The target is a methylated-DNA-[protein]-cysteine S-methyltransferase DNA binding domain-containing protein from Candidatus Saccharibacteria, or possibly one domain of it.

Target sequence: MKSDSRNNNDFRAQVESFMAQVPAGRVTTYGDLAALAGHPYAARIVGGMAHYGDSELPWHRLVNRFGGLAAGYHGGRRTQAEHLAAEGVTCTNDVVDNFEELRWRPL

The site centers on a target helix carrying A81, E82, A85, A86 and E87, and on the loop that follows, from G88 to T92. Target residues A24 to R26, D97, N98, E101 and L102 lie alongside. The binder is a 117-residue nanobody (VHH), numbered sequentially along its chain rather than by an antibody scheme.

Starting nanobody: QLQLVESGGGLVQAGGSLRLSCTASGSTYVMGWFRQGPGKEREFVAVIRWDKDKTYYVDSVKGRFTISRDNAKNTLYLQMNSLKSEDTAVYYCAASSRNRYGGFQYWGKGTRVTVSS

Folding the sequences together gives this model.
């Protein structure tokens, strides 16, 4: 018998809701998004959502806890960097420049 | 406070070249070009970072357009070669300041480019 799948759907819905809210020119992290969605230890699951999730969401604004770009982004880190650059966010060695200043804090 | 003034737009035949300029009234960190064609949303064209000359382009202009900057003159350039009718748009200069986080806070009024067939 499967466990309650509504909790998983609720988590995904919340993650996608917060991802949609990250403004152009800002970034968020897997851990921050997981924590905002109520499951602070589920950052790995957020990574899966970014890879297989709604393509209309701004997944290019999702980076690791050091500001590092995602190898699994569609088109690789270079494509993610190009999408961020169009929003005025530059990167050095696959890490977002001024990451802590650009880290989105919705509260 | 920061002012951006574009110039160099005009009418050019398909296959031709044009060079746009944008003069900033002060120092900038990231500068870029955007464009808005008739009935279209504004789209990213190219961006350049002040201190590293790192450049990024939209795929449709790669190999044809070159972004550059002269920091001594606070001037951004866009060299547009092999122009196509699809490049017809108002071109906007955009910039961010050194002390601001990402995004483009300053925008010029635009310069019109018309590519005739």
């Amino acid at each position: 018998m499967k466990s309650d799948s509504r909790n998983n759907n609720d988590f995904r819905a919340q993650v996608e809701s917060f991802m949609a809210q990250v403004p152009a020119g800002r970034v968020t992290t897997y851990g921050d998004l997981a924590a905002l969605a109520g499951h602070p230890y589920a950052a790995r699951i957020v990574g899966g959502m970014a890879h297989y999730g709604d393509s209309e969401l701004p997944w290019h604004r999702l980076v690791n806890r050091f500001g590092g770009l995602a190898a699994g982004y569609h088109g690789g880190r270079r494509t993610q960097a190009e999408h961020l650059a169009a929003e005025g966010v530059t990167c050095t060695n696959d890490v977002v420049d001024n990451f802590e200043e650009l880290r989105w804090r919705p509260l | 406070q920061l002012q951006l003034v574009e110039s160099g737009g005009g009418l050019v035949q398909a296959g031709g070249s044009l060079r746009l300029s944008c003069t900033a009234s002060g120092s900038t960190y990231v500068m870029g070009w955007f464009r808005q064609g008739p009935g279209k949303e504004r789209e990213f064209v190219a961006v350049i970072r002040w201190d590293k000359d790192k450049t990024y382009y939209v795929d449709s202009v790669k190999g044809r357009f070159t972004i550059s900057r002269d920091n001594a003159k606070n001037t951004l350039y866009l060299q547009m070669n092999s122009l196509k009718s699809e490049d017809t748009a108002v071109y906007y200069c955009a910039a961010s300041s050194r002390n601001r986080y990402g995004g483009f806070q300053y925008w010029g009024k635009g310069t019109r480019v018309t590519v005739s067939s």

All structures and binding outcomes here come from computer prediction, and none from laboratory measurement.

At the start, binder F44, V47 and Y56 rest against the target helix, and binder F104 covers target E87 and G88. Target E82 forms a salt bridge with binder K62 but also lies near the like-charged binder D59. Each round makes an edit to the parent sequence, meaning the best design so far.

## Round 1: R49L

Leucine replaces binder R49, a CDR2 residue that lies against target T90, hydrogen bonds to T92 and forms a salt bridge with D97. The variant is predicted to bind more weakly, and the parent sequence stays. No reliable pose emerges, but leucine can form neither polar interaction, which probably accounts for the loss.

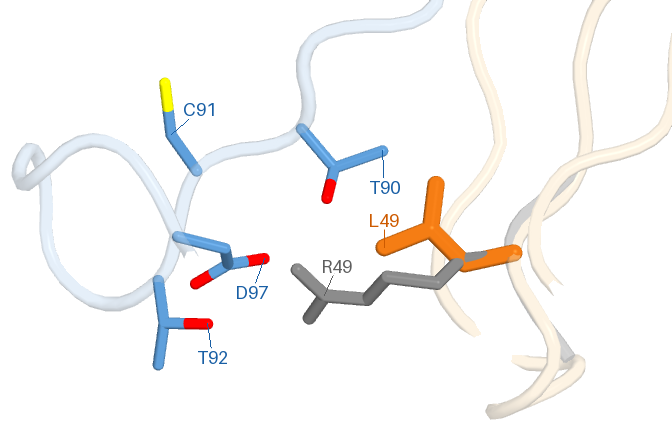
R49L laid onto the parent's pose, with the old side chain in gray, the new one in orange, and target T90, C91, T92 and D97 in blue. Dashes in these pictures mark polar contacts in a single prediction; only those that persist from model to model count as bonds in the text.

## Round 2: R49W

The same arginine, with its links to target T90, T92 and D97, becomes tryptophan. Predicted binding is weaker, so R49 remains. The variant cannot be placed on the target with confidence. A rigid, uncharged ring is plausibly a poor substitute for a flexible, positive side chain beside an aspartate.

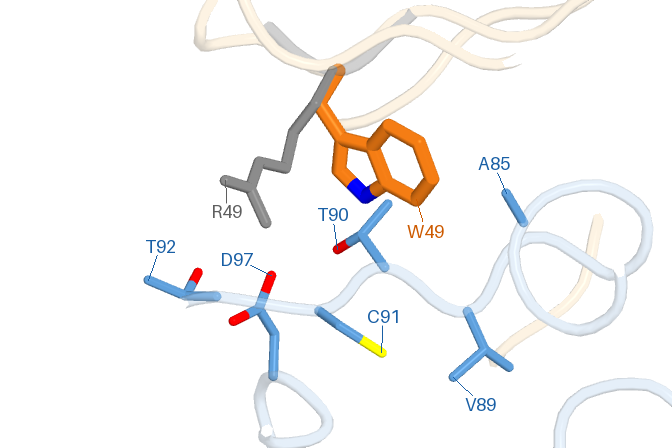
R49W laid onto the parent's pose, near target T90, T92 and D97.

## Round 3: G103T

In CDR3, binder G103 makes a backbone-to-backbone hydrogen bond with target E87. With threonine in its place, the nanobody is predicted to bind more weakly, and the edit is dropped. Its pose is too uncertain to give contacts. Threonine branches right next to the backbone, which may restrict the shapes this loop can take.

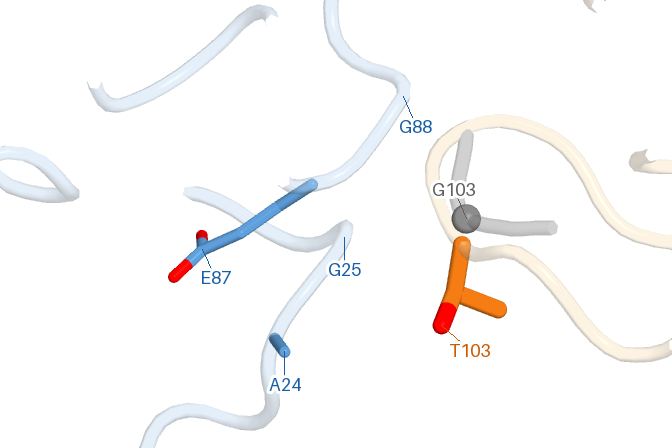
G103T with target A24, G25, E87 and G88.

## Round 4: D53G

This edit removes the side chain of binder D53, a CDR2 residue with no consistent target contact. The variant is predicted to bind more tightly and becomes the parent sequence.

G53 has no lasting contact either, but the surroundings change. Binder K54 gains a hydrogen bond to the backbone of target C91, binder Y56 trades packing on target E82 for T90, and binder R49 loses its hydrogen bond to target T92. Glycine may let the loop settle more comfortably, and removing a negative charge may also suit this acidic site.

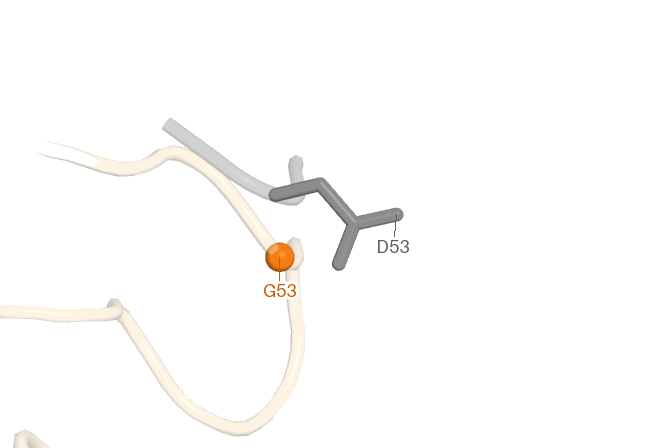
D53G, with no target residue near enough to draw.

## Round 5: K54L

Binder K54, now hydrogen bonded to the backbone of target C91, is changed to leucine. Weaker binding is predicted, and the lysine stays. L54 lacks that bond and only grazes target T92 and D97. A hydrophobic side chain may be poorly matched to these polar neighbors.

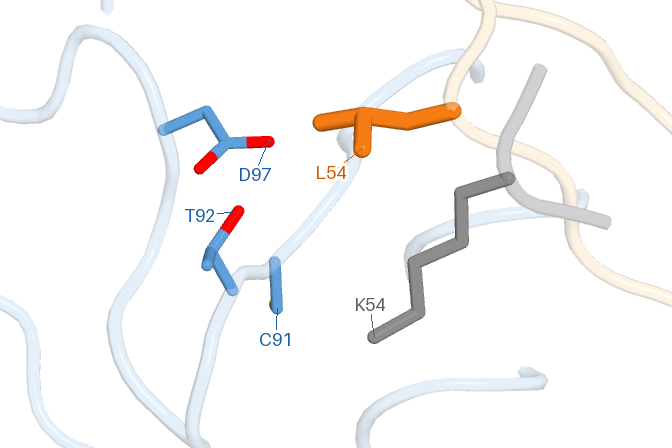
K54L beside target C91, T92 and D97.

## Round 6: Y101V

Valine replaces binder Y101 in CDR3. The tyrosine leans on target L102 in the starting design, but in the current parent sequence it only brushes target R26. The prediction is tighter binding, and the edit is carried forward.

Binder V101 nestles against target N98, E101 and L102. The compact hydrophobic side chain seems to fit a patch that the larger ring uses poorly, so a smaller residue ends up making closer contact.

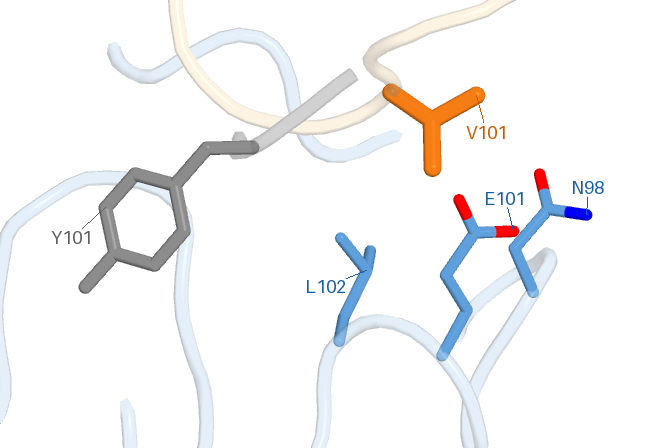
Y101V with target N98, E101 and L102, the old binder laid onto the new pose.

## Round 7: N99H

Binder N99, also in CDR3 but without a stable target contact, becomes histidine. Predicted binding is essentially unchanged, and the parent sequence keeps N99. The histidine finds no regular partner either, which probably explains why the swap matters so little.

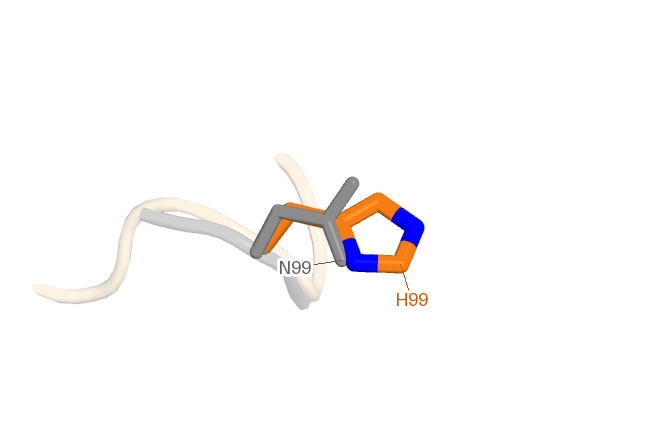
N99H, with no target residue within drawing range.

## Round 8: R49K

Lysine takes the place of binder R49, which at this stage rests on target T90 and pairs with D97. This variant is predicted to bind much more weakly and is set aside.

K49 keeps both interactions and adds a hydrogen bond to target T92. Elsewhere, binder V30 gains contact with target T90, while binder K54 loses its bond to target C91. These contacts do not explain so large a drop. Together with the leucine and tryptophan results, it suggests that arginine's reach or flat guanidinium group matters in addition to its charge.

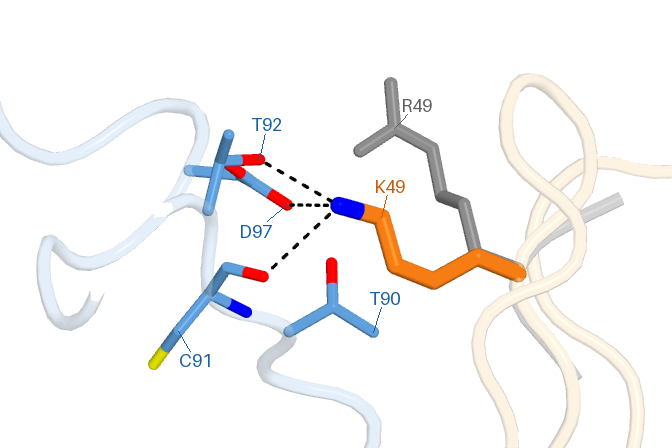
R49K facing target T90, C91, T92 and D97.

## Round 9: K54T

Threonine is substituted for binder K54, the hydrogen bond partner of the target C91 backbone. The variant is predicted to bind about as tightly as the parent sequence, which is retained.

T54 makes no persistent target contact, so the lysine's bond appears dispensable. The penalty for K54L therefore more likely comes from leucine itself than from the missing bond.

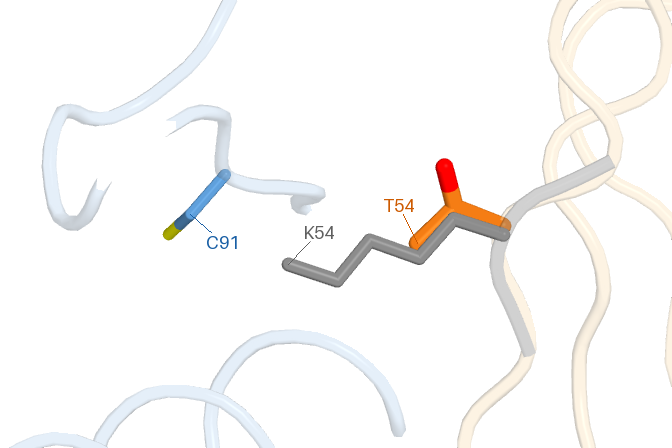
K54T near target C91.

## Round 10: G103E

Binder G103, whose backbone bonds to that of target E87, becomes glutamate. The nanobody is predicted to bind more tightly, and E103 joins the parent sequence.

The glutamate only skims target E87 and G88, and the backbone bond is gone. The gains lie elsewhere: binder V30 now sits against target T90 and binder R49 hydrogen bonds to it, although binder K54 lets go of target C91. The benefit may come from a shift in how the nanobody sits. Unlike threonine, glutamate does not branch next to the backbone, which could be why the loop accepts it.

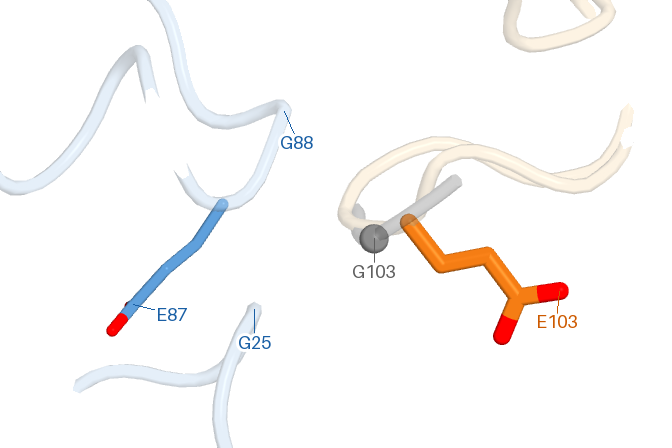
G103E with target G25, E87 and G88.

## Round 11: V101N

Asparagine replaces binder V101, which is packed against target N98, E101 and L102. Predicted binding is far weaker, so valine stays. Binder N101 makes only glancing contact with target G25, R26, E101 and L102. Asparagine is close to valine in size but polar, which suggests that this patch needs nonpolar surface as well as a compact shape.

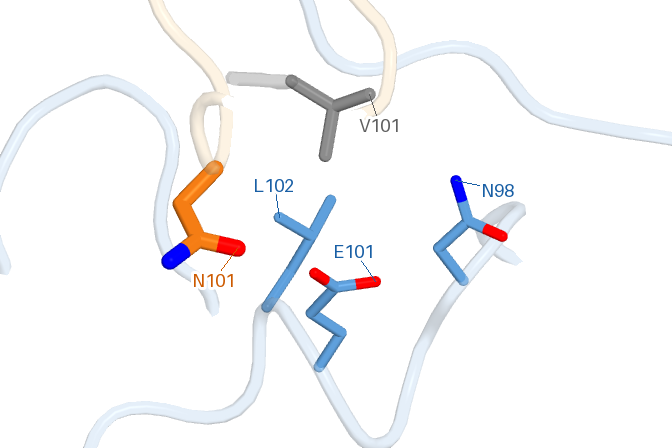
V101N next to target N98, E101 and L102.

## Round 12: G102L

Binder G102 lightly touches target A24, G25, R26, E87, G88, V89 and L102. With leucine here, the design is predicted to bind much more weakly, and the edit is discarded. No dependable pose is found. Light contacts on several sides suggest that the glycine occupies a tight space with little room for a side chain.

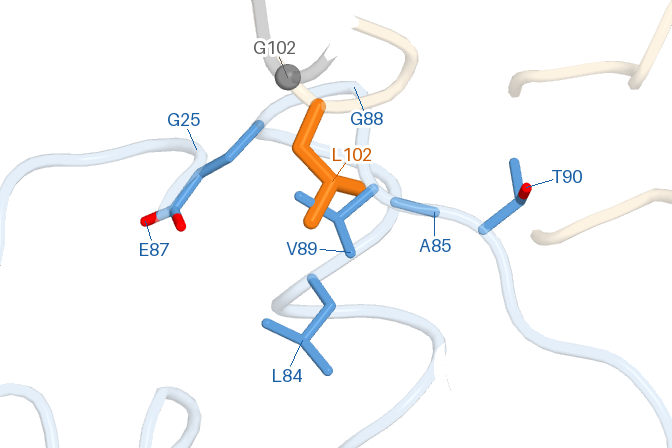
G102L laid onto the parent's pose, among target G25, L84, A85 and E87 to T90.

## Round 13: G102P

Proline goes into the same binder position, where glycine sits by the target's A24 to R26 and E87 to V89 stretches. Much weaker binding is predicted, leaving the parent sequence unchanged. The complex has no trustworthy arrangement to inspect. Proline adds bulk, fixes a backbone angle and removes the amide hydrogen, any of which could upset the fit.

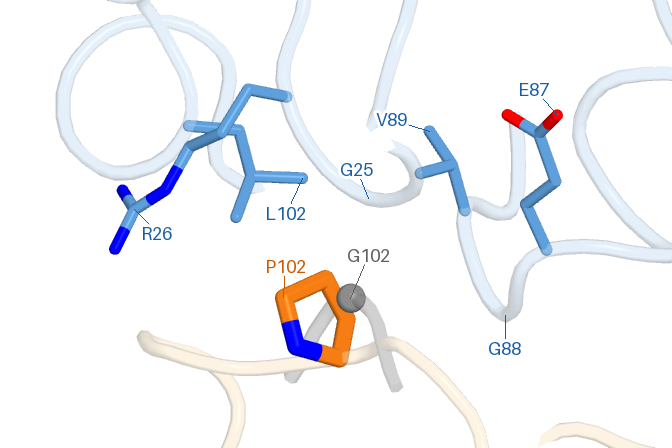
G102P with target G25, R26, E87, G88, V89 and L102.

## Round 14: V30Q

Binder V30, in CDR1, lies against target T90 and is edited to glutamine. The result is predicted to bind far more weakly and is not kept. Its placement on the target is uncertain. A short hydrophobic residue probably suits the threonine's methyl group, whereas a longer polar one may crowd a spot shared with binder R49 and Y56.

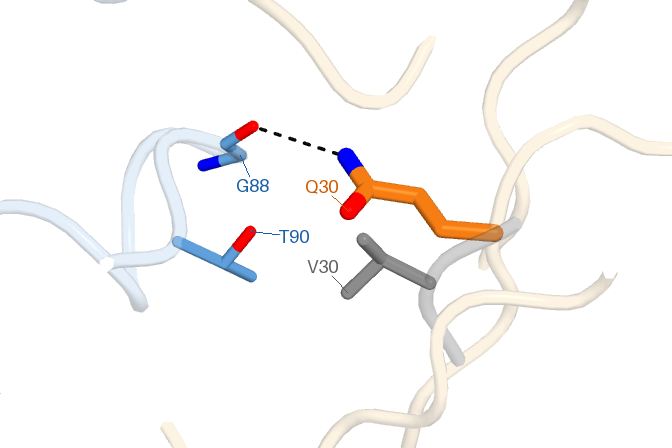
V30Q beside target G88 and T90.

## Round 15: G102N

Binder G102, in light contact with the target around G25 and G88, becomes asparagine. Predicted binding weakens sharply, and glycine is retained. The pose is again unresolved. Asparagine can often adopt the unusual backbone angles that glycine favors, so this result hints that lack of space is the main limit.

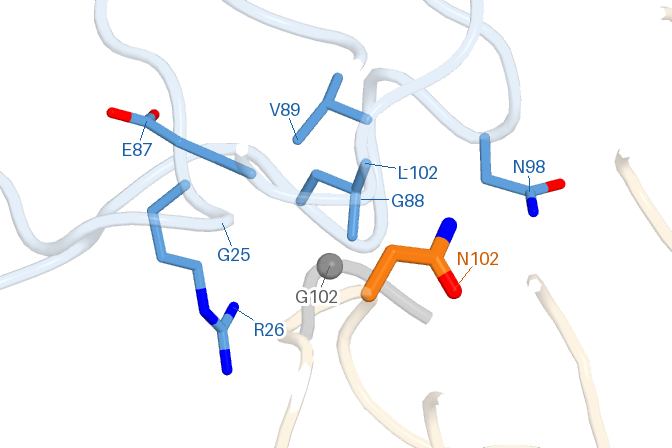
G102N among target G25, R26, E87 to V89, N98 and L102.

## Round 16: E103P

Proline replaces binder E103, which just reaches target E87 and G88. The variant is predicted to bind much more weakly, so glutamate stays.

P103 presses against target A24, but binder R49 loses its hydrogen bond to target T90. A stiffer CDR3 may shift the nanobody in a way that the new contact cannot repay. This would agree with G103T, since both residues constrain the backbone.

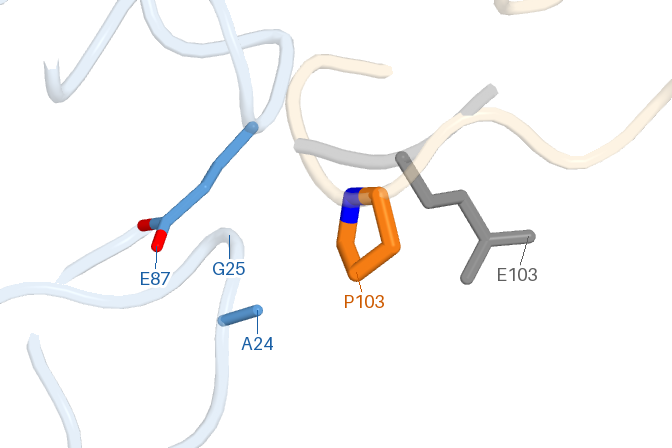
E103P with target A24, G25 and E87.

## Round 17: G102H

Histidine is placed at binder G102, where the backbone skirts target A24 to R26, E87 to V89 and L102. The prediction is far weaker binding, and the parent sequence stands. No convincing pose results. Like the other replacements here, the imidazole ring is probably too large for the space.

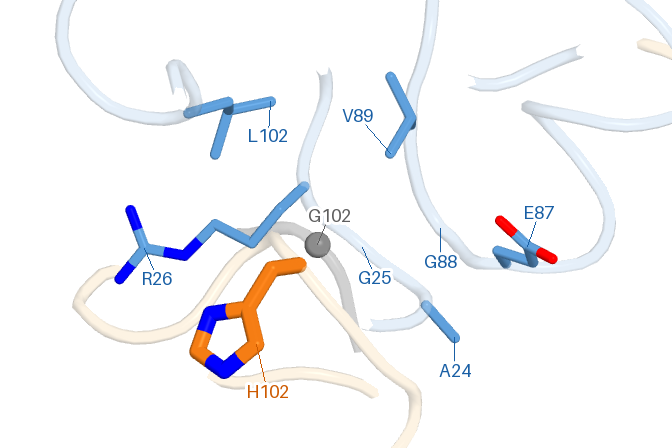
G102H with target A24 to R26, E87 to V89 and L102.

## The resulting design

The best design carries D53G, Y101V and G103E. It is predicted to bind much more tightly than the starting nanobody, and its modelled interface is of moderate confidence.

Final nanobody: QLQLVESGGGLVQAGGSLRLSCTASGSTYVMGWFRQGPGKEREFVAVIRWDKGKTYYVDSVKGRFTISRDNAKNTLYLQMNSLKSEDTAVYYCAASSRNRVGEFQYWGKGTRVTVSS

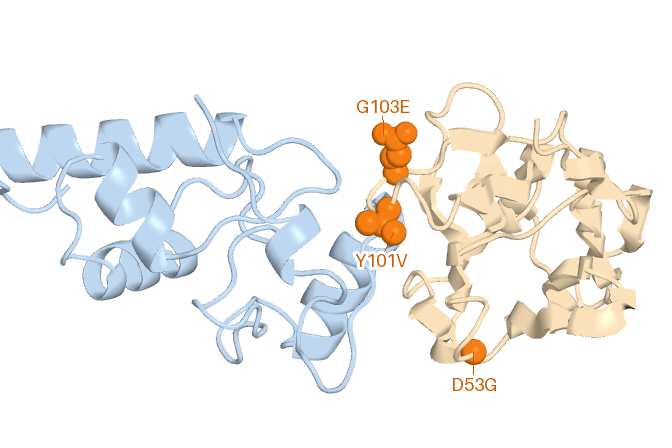
The whole final complex, with the target in pale blue, the binder in pale orange and the side chains that differ from the start as orange spheres.

## What the predictions favor

Several binder positions support the final interface but are never edited, so their preferences are untested. F44, V47 and Y56 cover the target helix, with Y56 also bonding to the target C91 backbone. Binder F104 lies on target E87 and G88, and binder Y29 hydrogen bonds to target N98. Binder K62 pairs with target E82, though like charges remain close: binder K62 to target R78, and binder D59 to target E82.

Among the edited positions, the predictions favor two anchors. One surrounds target T90, with a small hydrophobic valine at binder 30 and an arginine at 49 that also reaches target D97. The other is in CDR3, with a compact nonpolar valine at binder 101 against target N98, E101 and L102, followed by glycine at 102. Glycine at binder 53 and glutamate at 103 are also favored, apparently for indirect reasons.

On the binder, the predictions argue against a side chain at 102, polar amides at 30 or 101, leucine at 54, backbone-restricting threonine or proline at 103, and replacing R49, even with lysine.